Design review of a minibinder against DinB

The target was the damage-inducible protein DinB from Bacteroidota, possibly a single domain of it. Its binding site combined a helical face with neighbouring strands and loops.

Target sequence: MTKIYRQGASGALLDEYERAIIDLQDTISDISETELIKIVDNQTSDSSCRSIQTILSHVVCSGYAYAIYIRRFKGETINFRDEIFHTSIQDYNNHLNDSFNFMVDSLNGINDNQLEESDNNKKLITSWGQIYDIEQILEHAIVHVLRHRRQIEKYKIIVRQ

Starting binder, 63 residues: MSKKEAREILNKLLEEFKELVAKGELSKDEQYEFVWEAVSKVDKDNKEELQEFFRELNKIAPF

At the start, binder helix 2 laid Y32, E33 and W36 across a patch formed by the target's A65, Y69, R72 and F80, while helix 3 ran along the target segment from I125 to I131. Each round mutated the best design so far, called the parent, and was judged against it. All structures and outcomes here are computed predictions, with no measured affinity behind them.

Round 1 made E33D in helix 2, and the design ranked lower. The parent's E33 formed a salt bridge with target R72 and rested against F80, whereas the variant could not be placed reliably. Aspartate keeps the charge but is one carbon shorter, so reach probably mattered.

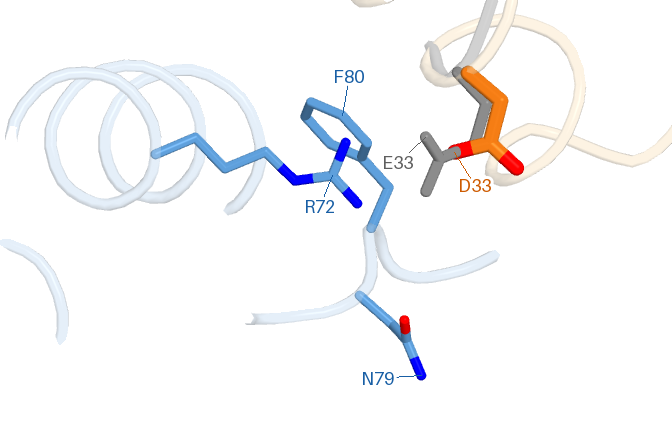
E33D overlaid on the parent's pose, with the old side chain gray, the new one orange, and target R72, N79 and F80 blue. Each close-up shows one of several predicted models, with close polar atoms joined by dashes; the text goes by what most predictions agree on, which may be fewer bonds.

In round 2, Y32M in helix 2 reduced predicted binding. The tyrosine had sat against target A65, Y69 and F80, and with methionine no dependable complex emerged. A flexible chain may be a poor substitute for a broad ring among aromatic neighbours.

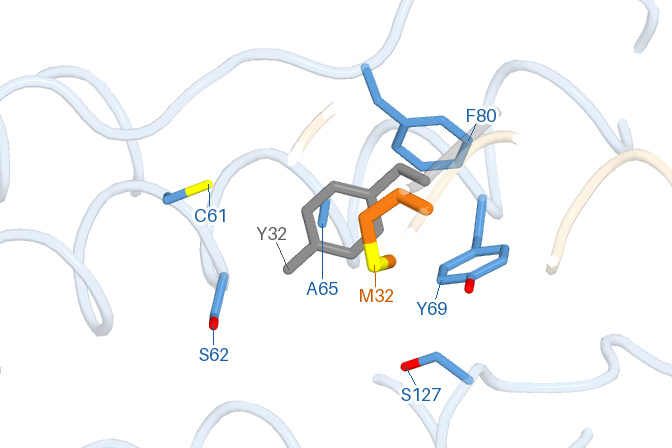
Y32M with target C61, S62, A65, Y69, F80 and S127.

Round 3 combined E33I/K44E/F63D and gave a poorer predicted binder. The mutations removed the acid that paired with target R72, reversed the charge of a loop lysine hydrogen-bonded to the backbone of target K123, and replaced the terminal ring lying on target S127. The variant's placement was uncertain, and no one mutation could be blamed.

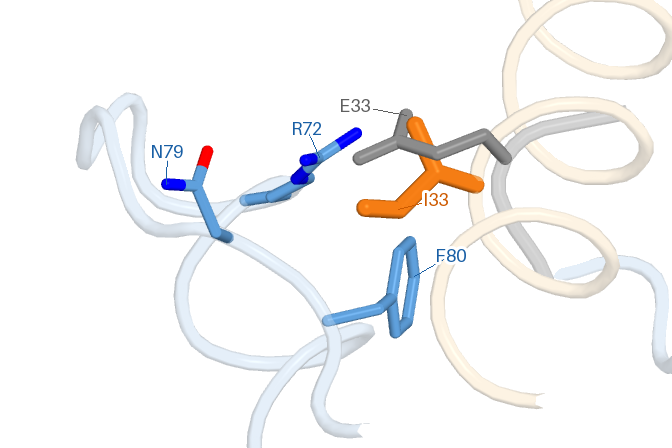
E33I overlaid on the parent's pose, with target R72, N79 and F80.

With K44N in round 4, predicted binding was essentially unchanged. The loop residue traded its contacts with target K123 for a hydrogen bond to the backbone of N120 and packing against N121. One polar attachment apparently substituted for another, and the starting design remained the parent.

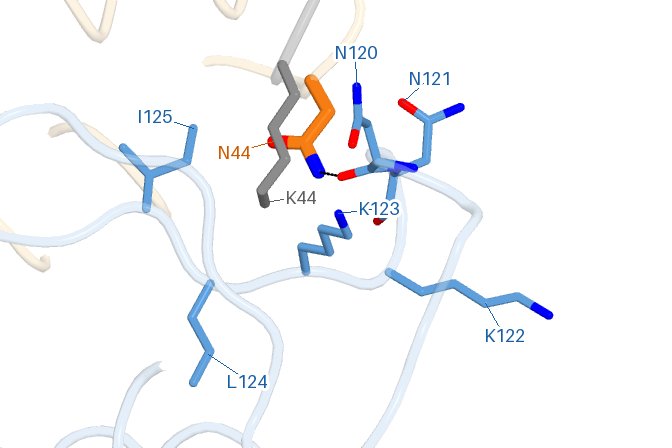
K44N beside target residues N120 through I125.

Round 5 introduced F54I in helix 3, and the design ranked higher. Phenylalanine had lain against target I125, T126 and S127, while isoleucine sat further along, on S127, W128 and G129. Elsewhere, binder Y32 reached target S127 and binder K44 hydrogen-bonded to the backbone of target N121, although binder V35 and Q51 lost their packing on target Y69 and G129, respectively. The smaller aliphatic side chain may have let the helix settle better against this loop. F54I was carried forward.

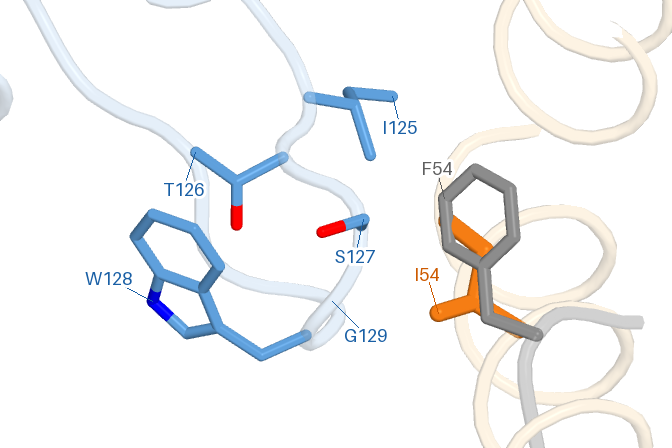
F54I with target I125, T126, S127, W128 and G129.

Round 6 tried E33K/N58S/P62L, and predicted binding was greatly reduced. In the parent, E33 paired with target R72, N58 hydrogen-bonded to the backbone of target S127, and P62 touched target D46. The variant had no trustworthy bound arrangement. A lysine facing the arginine plausibly caused repulsion, though the other mutations may have contributed.

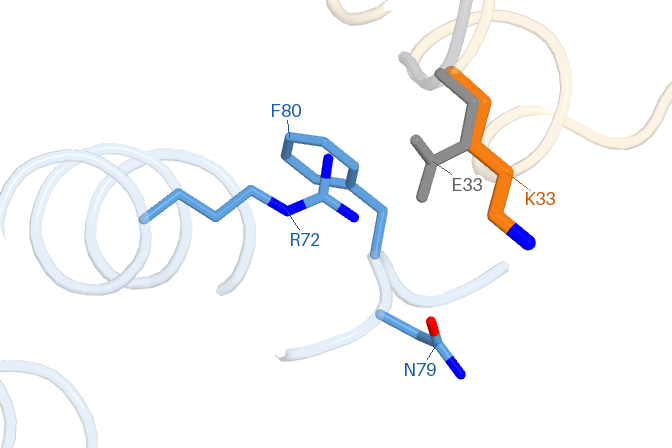
E33K overlaid on the parent's pose, near target R72, N79 and F80.

Round 7 repeated E33D, now on the I54 parent, and it ranked far lower. Once again a complex with glutamate against target R72 and F80 gave way to an uncertain placement, reinforcing the inference that negative charge alone was not enough.

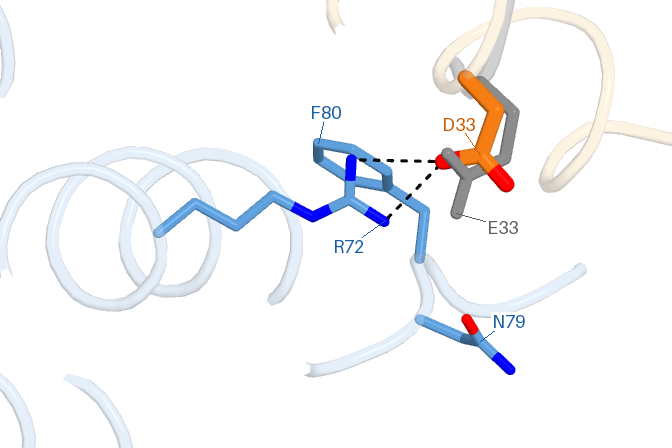
E33D with target R72, N79 and F80.

In round 8, K47L in helix 3 produced a better predicted binder. Lysine had touched target N120 and I131 and hydrogen-bonded to N121. Leucine gave up that bond and lay against both I125 and I131, while binder K44 also gained contact with target I125. Covering two isoleucines with a nonpolar side chain seems to have been worth more than the polar contact. The parent now carried K47L/F54I.

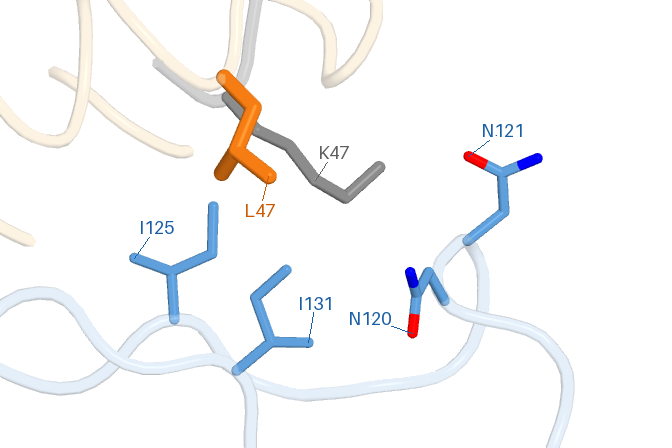
K47L with target N120, N121, I125 and I131.

Round 9 placed D29L in helix 2, and the modelled interface deteriorated. The aspartate had contacted target F80, R81 and D82, with its charge close to that of D82. Leucine kept those neighbours, removed the like-charge pairing and added a backbone hydrogen bond to D82, while binder E33 gained one to the backbone of target F80. These apparently favourable changes did not explain the result.

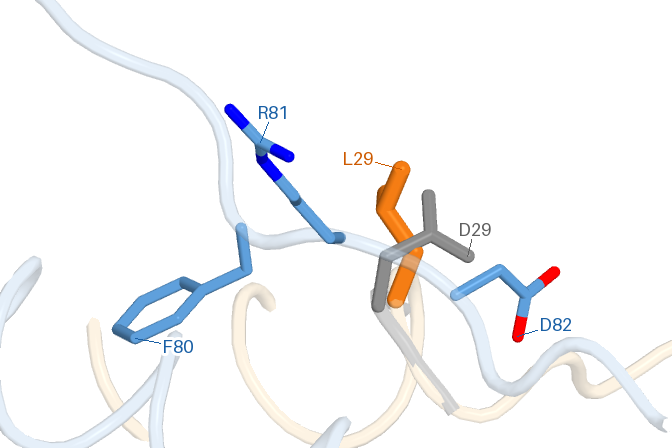
D29L with target F80, R81 and D82.

L50G, in round 10, left predicted binding about the same. This helix 3 leucine had only grazed target I125, and glycine made no lasting contact. Other helix 3 residues gained some packing as helix 2 lost some. The leucine appeared to contribute little, but the parent was retained.

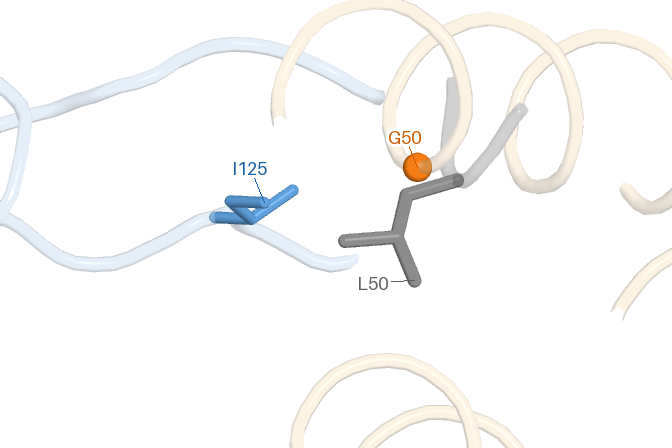
L50G beside target I125.

Round 11 tested E33T/P62V/F63L, which ranked far lower. Threonine could not reproduce the salt bridge to target R72. In the parent's tail, P62 had brushed target S45 and D46, while F63 lay on target S127 and made a backbone hydrogen bond to H58. The variant found no reliable position, and the tail's share of the loss could not be separated from that of E33T.

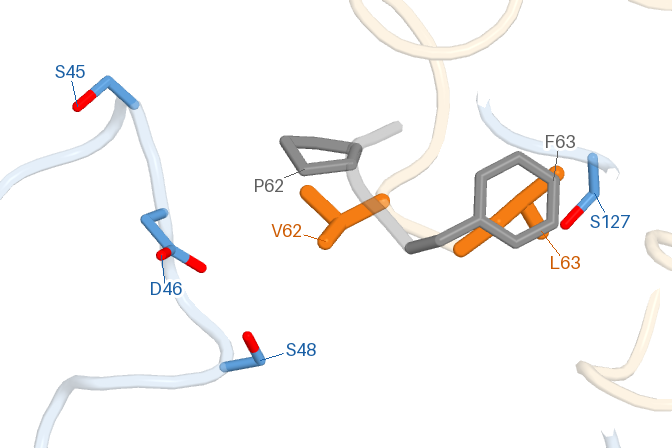
P62V/F63L with target S45, D46, S48 and S127.

Round 12 made the reversion I54F and gave a much poorer predicted binder. Isoleucine had contacted target W128 and G129. The ring touched I125 and G129 instead, and binder K28 lost its packing against target D82. As in round 5, the position seemed better suited to an aliphatic side chain than to a bulky ring.

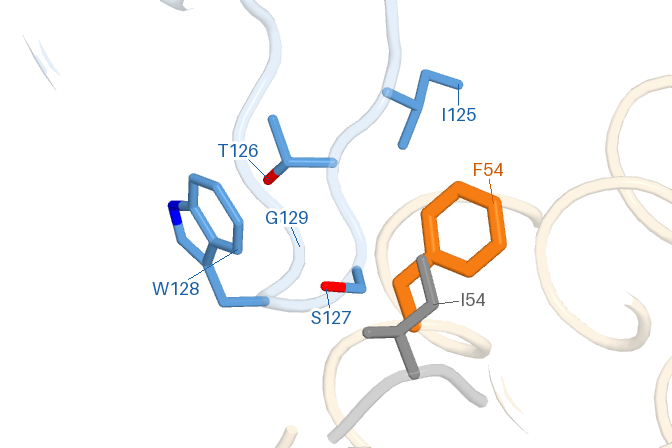
I54F with target residues I125 through G129.

With K44D in round 13, the modelled interface deteriorated sharply. In this parent the loop lysine lay against target N120, N121 and I125 and hydrogen-bonded to the backbones of N121 and K123. The aspartate variant could not be docked with confidence. Lysine and the earlier tolerated asparagine can both donate side-chain hydrogen bonds to backbone carbonyls, whereas a carboxylate cannot, which may explain the difference.

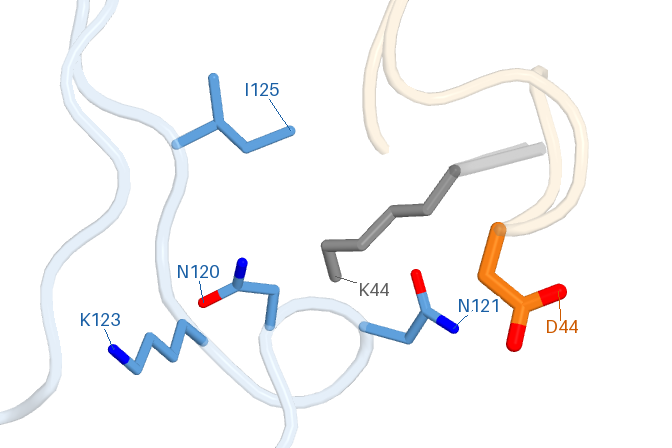
K44D with target N120, N121, K123 and I125.

Round 14 tried D29I, and predicted binding was reduced. Isoleucine kept the aspartate's contacts with target R81 and D82 but not F80, and binder W36 also lost touch with that ring. Taken with D29L, this suggested that a large hydrophobic side chain was unwelcome here, even though it removed a like-charge pairing.

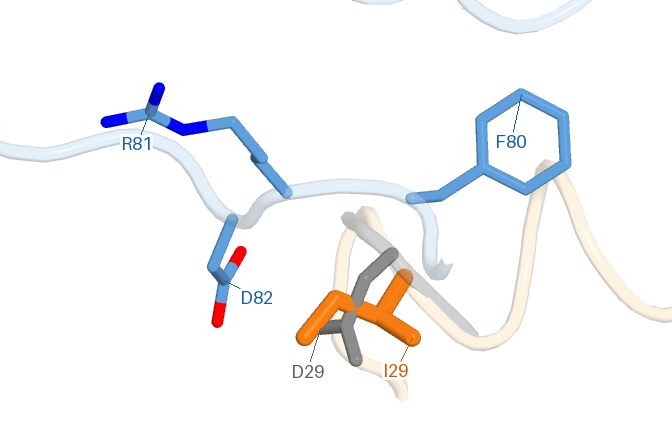
D29I with target F80, R81 and D82.

In round 15, D29E/E33R/L50E ranked far lower. The mutations lengthened the acid beside target D82, turned the partner of target R72 into another arginine, and put a charge near target I125. No dependable complex was predicted. Repulsion from R72 would fit the other results at binder position 33, but it was not isolated.

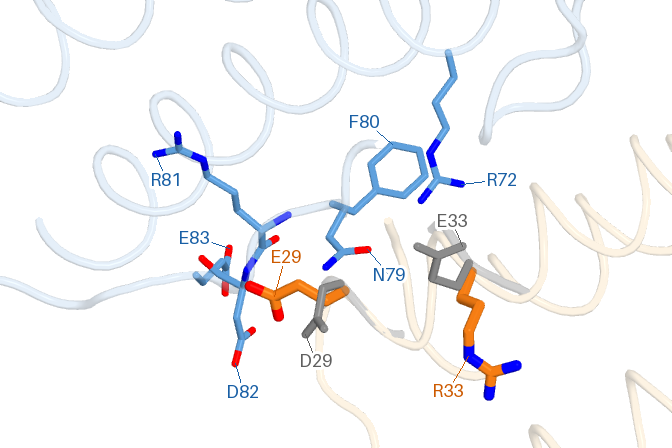
D29E/E33R overlaid on the parent's pose, with target R72 and N79 through E83.

Round 16 made L47F, yielding a poorer predicted binder. Both side chains contacted target I125 and I131, so the partners alone did not account for the loss. The rigid ring may have fitted that surface less well than leucine.

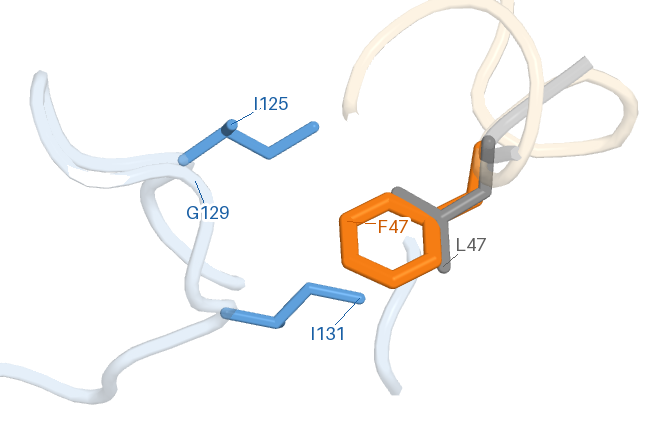
L47F with target I125, G129 and I131.

Round 17 combined D29G/L50R/I54L, and the modelled interface improved. Glycine shed the aspartate's packing and its charge beside target D82, making a backbone hydrogen bond to that residue instead. Binder S27 also bonded to D82 and binder E33 to the backbone of target F80, while binder K28 lost its contacts with target C61 and D82. On helix 3, R50 rested on target I125, which leucine had only grazed, perhaps using the aliphatic part of its long side chain. L54 contacted target I125, S127 and G129, where isoleucine had met W128 and G129. All three mutations were kept, and none could be credited alone.

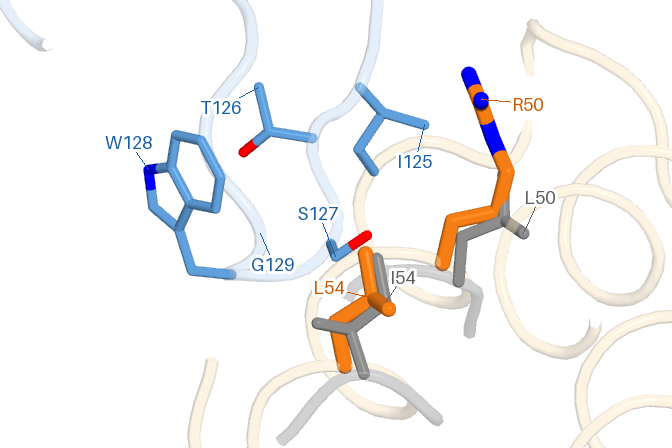
L50R/I54L with target residues I125 through G129.

The best design overall came from round 17 and differed from the start by D29G/K47L/L50R/F54L. It ranked far higher than the starting binder, and its interface was predicted with confidence.

Final binder: MSKKEAREILNKLLEEFKELVAKGELSKGEQYEFVWEAVSKVDKDNLEERQEFLRELNKIAPF

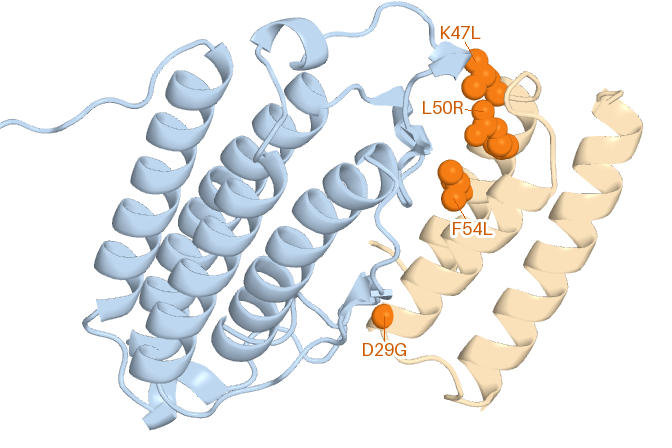
The whole final complex, with the target pale blue, the binder pale orange and the side chains that differ from the start as orange spheres.

On binder helix 2, the predictions favoured glutamate at 33, long enough to pair with target R72 and lie against F80. Every variant that replaced it ranked lower, though only aspartate was tested alone. Tyrosine at 32 was preferred to methionine against target A65, Y69 and F80, and binder W36 shared that aromatic patch but was never varied. On helix 3, the predictions favoured medium aliphatic side chains: leucine at 47 by target I131, and isoleucine or, in combination, leucine at 54 along target I125 to G129. Binder Q51 and N58 added hydrogen bonds to that segment's backbone, although neither was tested alone.

Binder position 50 tolerated glycine and held arginine in the best design, and glycine at 29 was supported only as part of that same combination. Position 44 appeared to prefer a hydrogen-bond donor, although in the final complex it was binder D45 that bonded to target N121. The predictions argued against shortening or replacing E33, an acid at 44, phenylalanine at 47 or 54, and leucine or isoleucine at 29.